# A minibinder for 7,8-dihydroneopterin aldolase, side chain by side chain

Our target is bacterial 7,8-dihydroneopterin aldolase.

Target sequence: MAIDKITLKNMKFFAYHGVYEKERLEGQNFFIDVEMYLDLRKPGVTDNLEDTINYSDVYKLVQKITQGNSFKLIEKLAESISGEILSTFTRIETVKVRVRKPQAPIGGVLDWAEVEVERSAHGA

Starting binder sequence: MSKEEQIAEINMEMGGIMAKIYDDAEEAVKQSGDAEKVREIAKMQRKVVTKIRDEKLEEVRAQ

Computed backbone of the complex, before any changes:
């Protein structure tokens, strides 16, 4: 059970996710956090890139998923990101993904809607 | 290339252009004495990109 983590915070991507036609036609910026839980003691000792997670590779993967196929629900986007991270970077024990959409069409005033999911490699 | 892959490439390209329009407008508002005019111009730019994306998607779906 790892308590160490690597965080990529507030990654911004313009994309076309949404249930409503206006969202899918016009698009909006989505903001994504990724927290990747793994034991960081080894790379902390060896200073070898191969012993850690290359955060540039994670960023590119998140970008590809977010700007690729459009989903109706940000829950699906978060699920897809977490699944691809775990399958691609097998050293990660647990990933937490937050997706924010600042233009949530709920008929009220708020700063954003956010979904947070947590998924573990265990039980795959 | 599959239709899904073509659509994803279009979204990535158009998304990059849209992101730049938003970023440039934010910066221009900081430097402009007329924030409303800056936002109006950016809105027109975004409408153009939205139209281009729609046309490209129609072409893919017509295959």
């Amino acid at each position: 059970m790892a308590i160490d983590k690597i965080t990529l915070k507030n990654m911004k991507f313009f994309a076309y996710h949404g249930v409503y036609e206006k969202e899918r036609l016009e698009g909006q910026n989505f903001f994504i956090d990724v927290e990747m839980y793994l034991d960081l003691r080894k790379p902390g000792v060896t200073d070898n890139l191969e012993d850690t997670i290359n955060y540039s590779d994670v960023y590119k993967l998140v970008q590809k998923i977010t700007q690729g196929n459009s989903f109706k629900l940000i829950e699906k986007l978060a699920e897809s990101i977490s699944g691809e991270i775990l399958s691609t970077f097998t050293r990660i024990e647990t990933v937490k993904v937050r997706v924010r959409k600042p233009q949530a069409p709920i008929g009220g005033v708020l700063d954003w809607a956010e979904v947070e999911v947590e998924r573990s490699a265990h039980g795959a | 290339m599959s239709k899904e892959e073509q659509i994803a490439e279009i979204n990535m390209e158009m998304g990059g252009i849209m992101a730049k329009i938003y970023d440039d407008a934010e910066e221009a508002v900081k430097q402009s004495g007329d924030a409303e005019k800056v936002r109006e111009i950016a809105k027109m730019q975004r409408k153009v990109v939205t139209k281009i994306r729609d046309e490209k998607l129609e072409e893919v779906r017509a295959q």

Every structure and binding effect we discuss is computed rather than measured.

## 1. E4Q + G15K

If the binder takes on E4Q + G15K, its complex with the target is predicted to form far less readily. Both positions lie on the binder's first helix, where Glu4 has no steady partner and Gly15 just grazes the target's Phe14 and Tyr16. The variant cannot be placed on the target with confidence. A long, charged lysine may not fit where glycine sits, but we cannot separate the two substitutions. We keep the starting design.

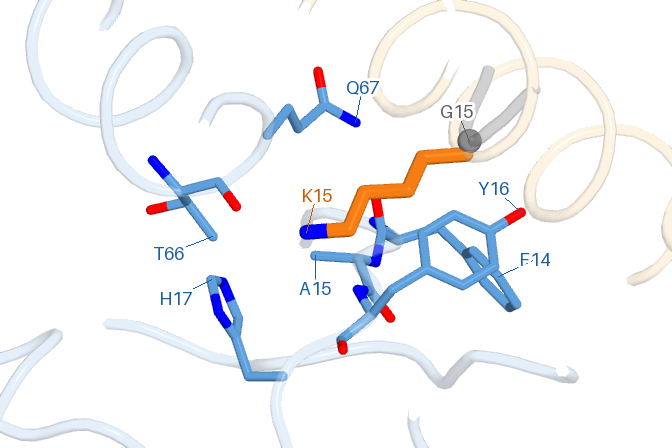
G15K laid onto the earlier pose near target Phe14, Tyr16 and Gln67, with the old side chain gray, the new one orange and target residues blue. Only one of the repeated predictions is pictured each time, with dashes for its possible hydrogen bonds; the discussion ignores those that don't recur across predictions.

## 2. G15W + Y22Q

Next comes G15W + Y22Q, and predicted affinity falls sharply. Beforehand, binder Tyr22 rests against target Phe14, the same ring that Gly15 brushes; afterwards, no reliable arrangement emerges. We have added bulk at one site and removed an aromatic ring at another, and either could be responsible.

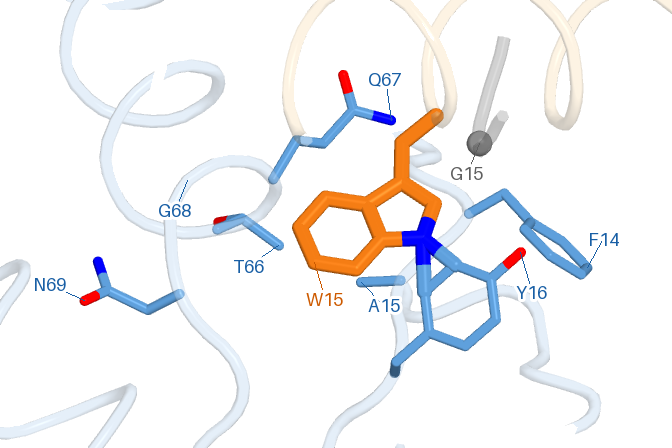
G15W with target Phe14, Tyr16 and Gln67.

## 3. N11V + R53K

Once N11V + R53K is made, the modelled interaction is badly undermined. Binder Asn11 and Arg53, on the first and second helices respectively, both lean on target Tyr16. Arg53 also hydrogen-bonds to the backbone of target Arg24. Lysine keeps the positive charge, yet the variant finds no convincing pose. Perhaps charge alone is insufficient, though the valine clouds that reading.

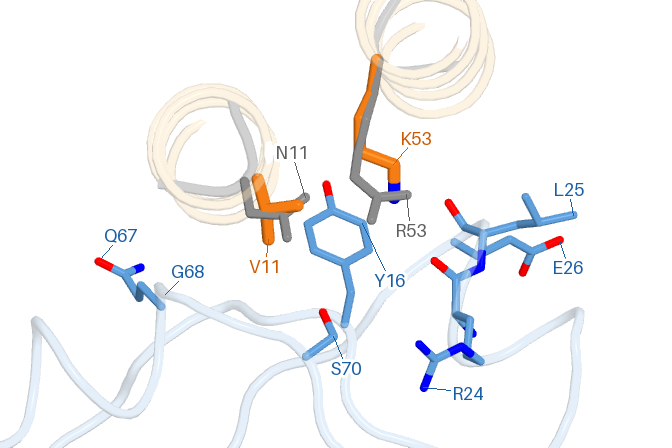
N11V + R53K laid onto the earlier pose near target Tyr16, Arg24 and Gly68.

## 4. R53M

Assessing R53M suggests far poorer predicted binding, and this time only one residue changes. Methionine is long and flexible, but it lacks the flat guanidinium group that lets arginine lie against aromatic rings and donate hydrogen bonds. The binder's placement becomes uncertain, so we infer that Arg53's hold on target Tyr16 and the Arg24 backbone helps anchor it.

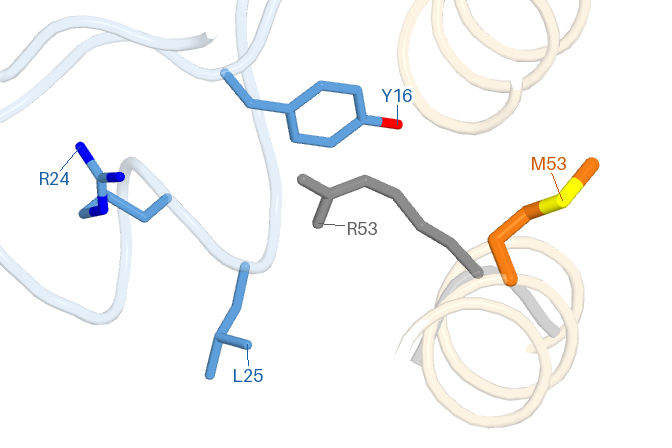
R53M superimposed on the earlier pose beside target Tyr16, Arg24 and Leu25.

## 5. G15M + R53F

Against the target, G15M + R53F is predicted to perform far worse than the best design so far. Phenylalanine could in principle stack on target Tyr16, but its ring cannot replace arginine's hydrogen bond. Methionine, meanwhile, may crowd the space around binder position 15. With no trustworthy pose to inspect, both explanations stay open.

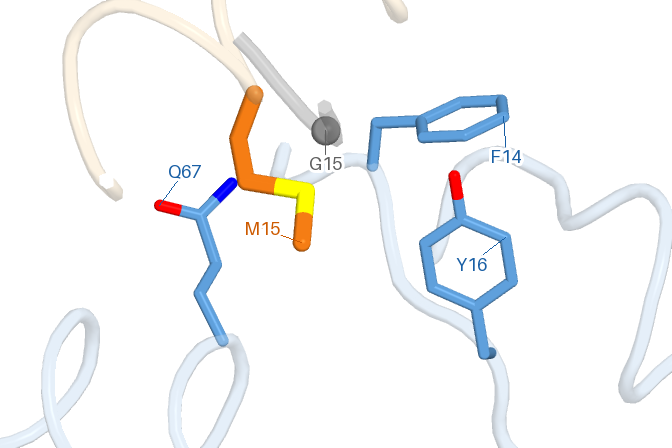
G15M with target Phe14, Tyr16 and Gln67.

## 6. M12E

The M12E substitution severely compromises predicted affinity. Met12, on the binder's first helix, lies against target Gln67, and with glutamate there the complex is no longer well defined. Glutamine has a polar tip, but its carbon stem offers a surface for nonpolar packing. A charged carboxylate probably covers that surface poorly and is costly to shield from water.

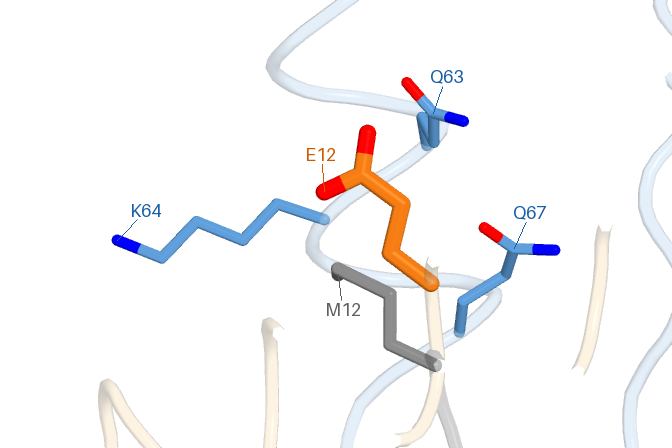
M12E with target Gln63, Lys64 and Gln67.

## 7. N11W

If the binder undergoes N11W, we expect its complex to form less readily, a plain loss though a milder one than those before it. The compact Asn11 fits against target Tyr16, whereas the tryptophan variant has no dependable placement. An aromatic neighbour does not guarantee room for another ring, and tryptophan may simply be too large.

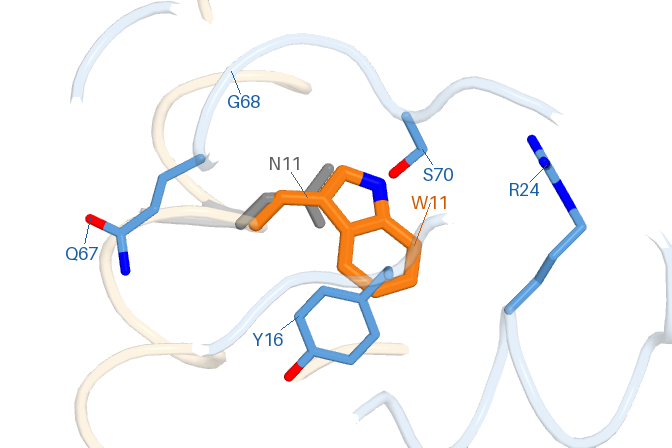
N11W laid onto the earlier pose near target Tyr16, Gly68 and Ser70.

## 8. N11D + R53Y

Now take N11D + R53Y: computed affinity worsens greatly. Both original residues touch target Tyr16, and we cannot say where their replacements sit. Aspartate keeps asparagine's shape but adds a charge and gives up a hydrogen-bond donor, while tyrosine lacks arginine's flexible reach. Either change could account for the loss.

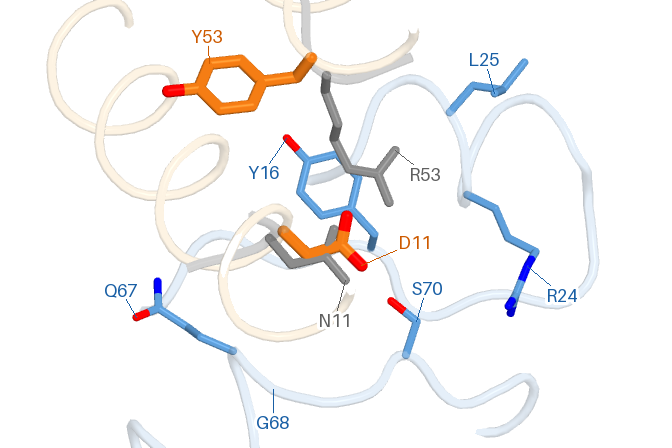
N11D + R53Y superimposed on the earlier pose near target Tyr16, Arg24 and Gly68.

## 9. G15W

Once G15W is made by itself, the predicted interaction is greatly weakened. The light contact with target Phe14 and Tyr16 gives way to an unresolved pose, even with binder Tyr22 intact. So tryptophan alone is enough to do the damage. Glycine's lack of a side chain probably lets the helix approach those rings closely.

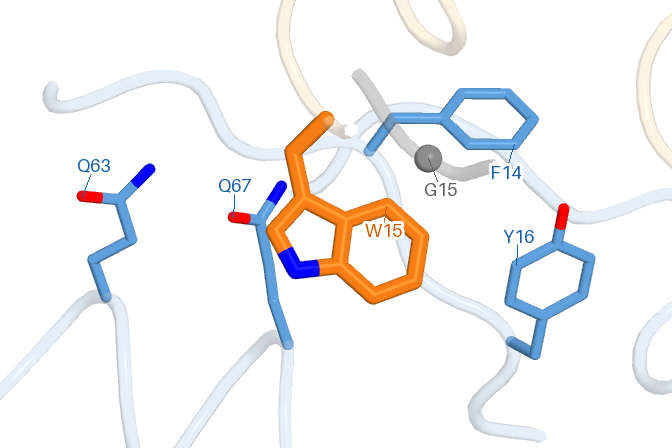
G15W with target Phe14, Tyr16, Gln63 and Gln67.

## 10. E4Y + R53Q

Modelling E4Y + R53Q suggests far poorer binding. Binder Glu4 has no lasting contact to lose, while glutamine may be too short to reproduce Arg53's contacts with target Tyr16 and Arg24. No clear pose results. Design 4 makes position 53 the likelier cause, without clearing the tyrosine. Our starting sequence remains the best design so far.

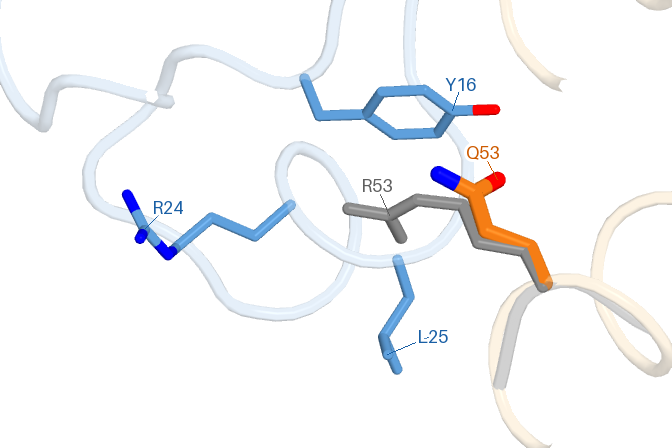
R53Q laid onto the earlier pose beside target Tyr16, Arg24 and Leu25.

## 11. G16N

Against the target, the G16N variant is predicted to perform far better than the best design so far. Gly16, on the binder's first helix, makes no consistent contact, but asparagine reaches target Gln67 and forms a hydrogen bond. Its amide can both donate and accept, which suits a glutamine partner, and this added link plausibly explains the gain. Notice how differently two adjacent glycines can behave. We carry G16N forward.

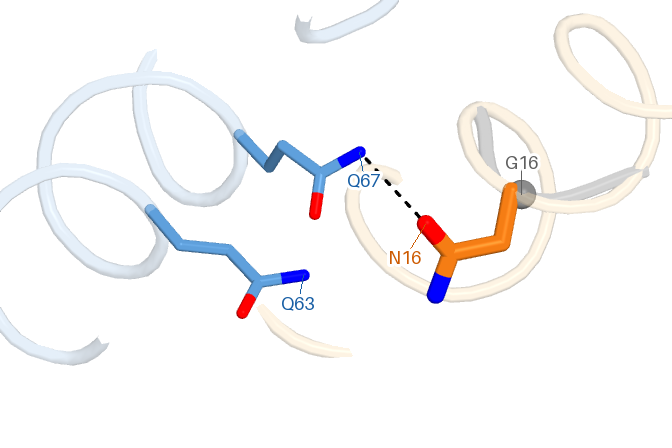
G16N with target Gln63 and Gln67.

## 12. Y22Q

The Y22Q substitution cuts predicted affinity drastically. Like the tyrosine it replaces, binder Gln22 sits against target Phe14, and it even adds a hydrogen bond to target Asn29. The contacts alone therefore do not explain the loss. Perhaps a broad, rigid ring provides packing that a flexible amide cannot match. We keep Tyr22.

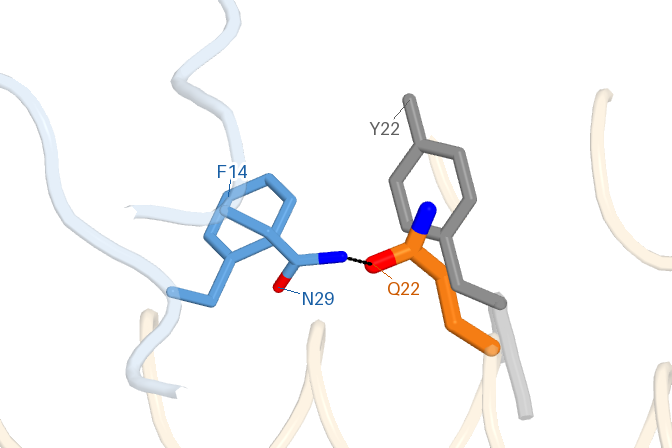
Y22Q with target Phe14 and Asn29.

## 13. G15Y

If we introduce G15Y, the complex is expected to form far less readily. Binder Gly15 now skims target Gln67 as well as Phe14 and Tyr16, and tyrosine leaves the binder without a credible placement. As with tryptophan, lack of room is the simplest interpretation, and having Asn16 next door does not compensate.

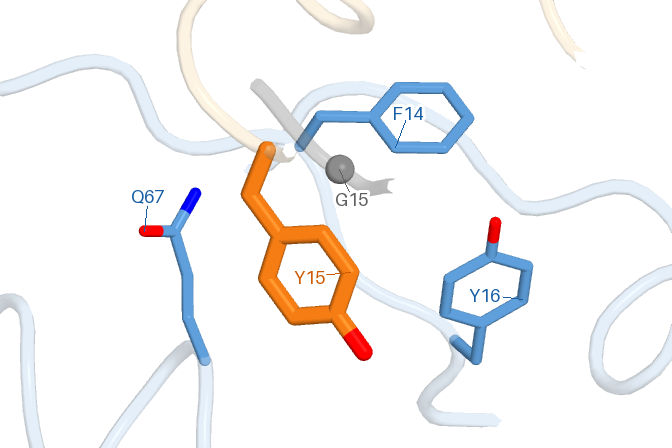
G15Y with target Phe14, Tyr16 and Gln67.

## 14. A19L

We turn to A19L, and predicted affinity improves. Ala19, on the binder's first helix, hardly reaches target Phe14, whereas leucine settles against target Lys12. Remember that lysine carries a long hydrocarbon stem beneath its charge. Leucine probably fills space beside that stem which alanine leaves empty. A19L joins G16N in the best design so far.

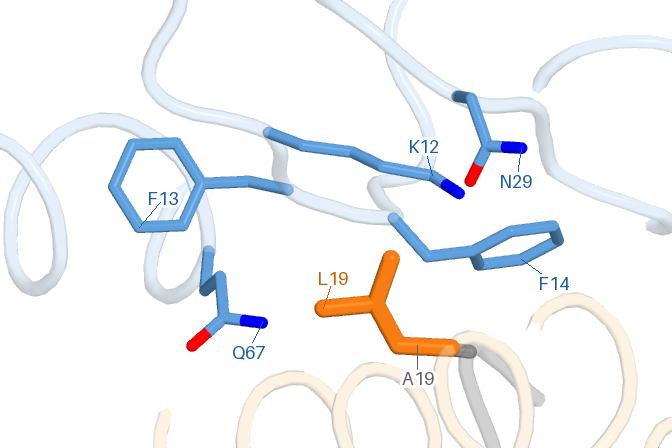
A19L with target Lys12, Phe14 and Asn29.

## 15. R53M

Once R53M is made in this updated binder, the computed interaction is again severely undermined. Here Arg53 lies against target Tyr16 and hydrogen-bonds to the backbones of both Arg24 and Leu25 on the target. Methionine's side chain can donate neither bond, and the pose becomes unreliable. The gains on the first helix apparently cannot replace this anchor, so arginine stays.

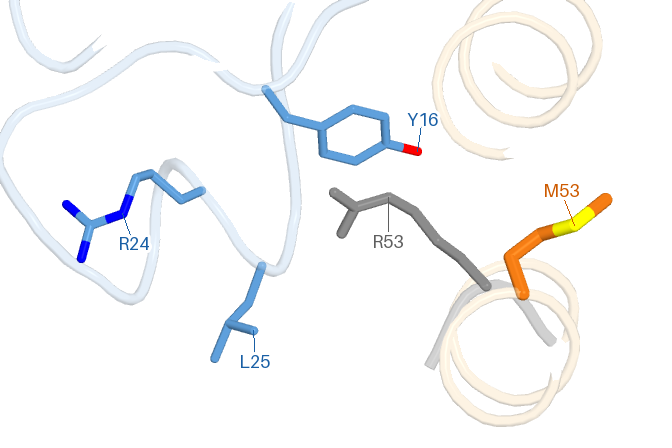
R53M overlaid on the earlier pose with target Tyr16, Arg24 and Leu25.

## 16. M12G

Evaluating M12G suggests much weaker predicted binding. Binder Gly12 makes a backbone-to-backbone hydrogen bond with target Gln67, but methionine's packing against that residue is gone. Glycine may also loosen the helix. Taken with M12E, this points to a need for a substantial nonpolar side chain, and we retain Met12.

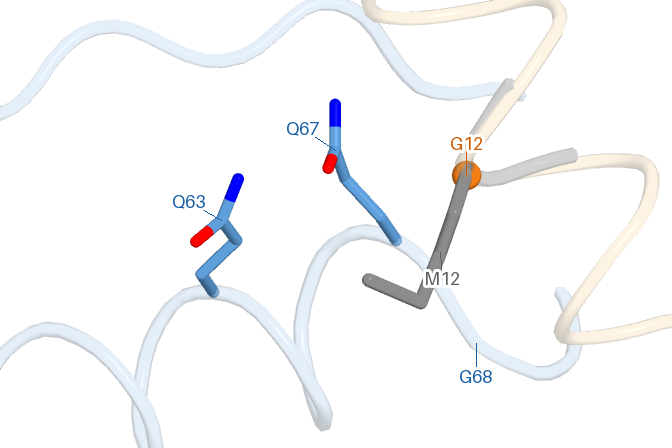
M12G with target Gln63, Gln67 and Gly68.

## 17. A42Y + D54V

Against the target, A42Y + D54V is predicted to do better than the best design so far. Both sites are on the binder's second helix. Tyr42 lightly touches target Phe14, where alanine had no steady contact, and Val54 only grazes target Leu25, as aspartate did.

The clearer changes are elsewhere. Binder Arg46 gains packing and a salt bridge with target Glu26, and binder Thr50 meets target Leu25, while binder Tyr22 loses its packing against Phe14. The helices may settle a little differently, but we cannot credit either substitution alone. We keep both.

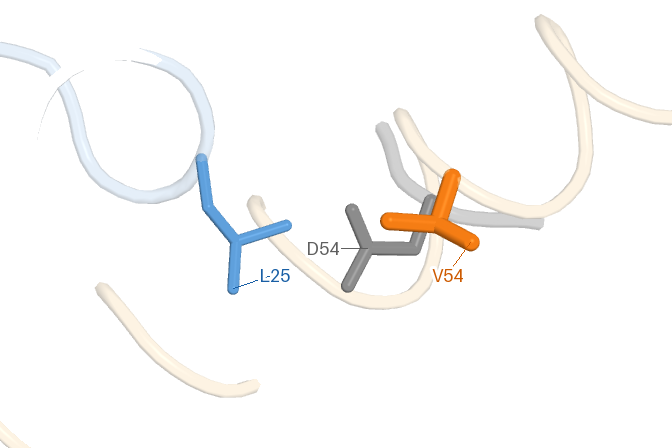
D54V with target Leu25.

## What this target wants from a binder

Our best design overall carries G16N + A19L + A42Y + D54V. It is predicted to bind far better than the start, with a confidently modelled interface.

Final binder sequence: MSKEEQIAEINMEMGNIMLKIYDDAEEAVKQSGDAEKVREIYKMQRKVVTKIRVEKLEEVRAQ

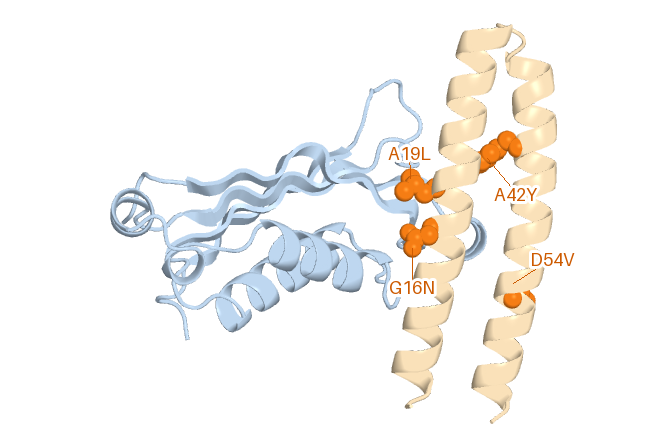
The whole final complex, with the target pale blue, the binder pale orange and the side chains that differ from the start as orange spheres.

So what do the predictions favor? Around target Tyr16, they favor arginine at binder position 53, combining packing with hydrogen bonding to the target's backbone. They also favor compact Asn11, which in the final model hydrogen-bonds to the backbone of target Gly68, and glycine at binder position 15, where space appears tight. Around target Gln67, they favor nonpolar packing from binder Met12 alongside a hydrogen bond from binder Asn16.

Further along the binder, nonpolar Leu19 covers target Lys12 and Phe14, and aromatic Tyr22, which ends up against target Asn29, was preferred to glutamine. Tyr42 and Val54 are supported only as a pair.

Other contacts appear in the final model but were never tested by substitution. Binder Met14 and Met18 cover target Tyr16 and Phe14, respectively. Binder Asp23 and Glu26 form salt bridges with target Lys12, and binder Arg46 pairs with the target's own Glu26.

Finally, the predictions argue against replacing the binder's Arg53, putting bulky residues at positions 11 or 15, charging or removing the side chain at 12, or trading the ring at 22 for an amide. They favor keeping those residues and extending nearby small ones, as at 16 and 19, with chemistry that matches the target surface opposite.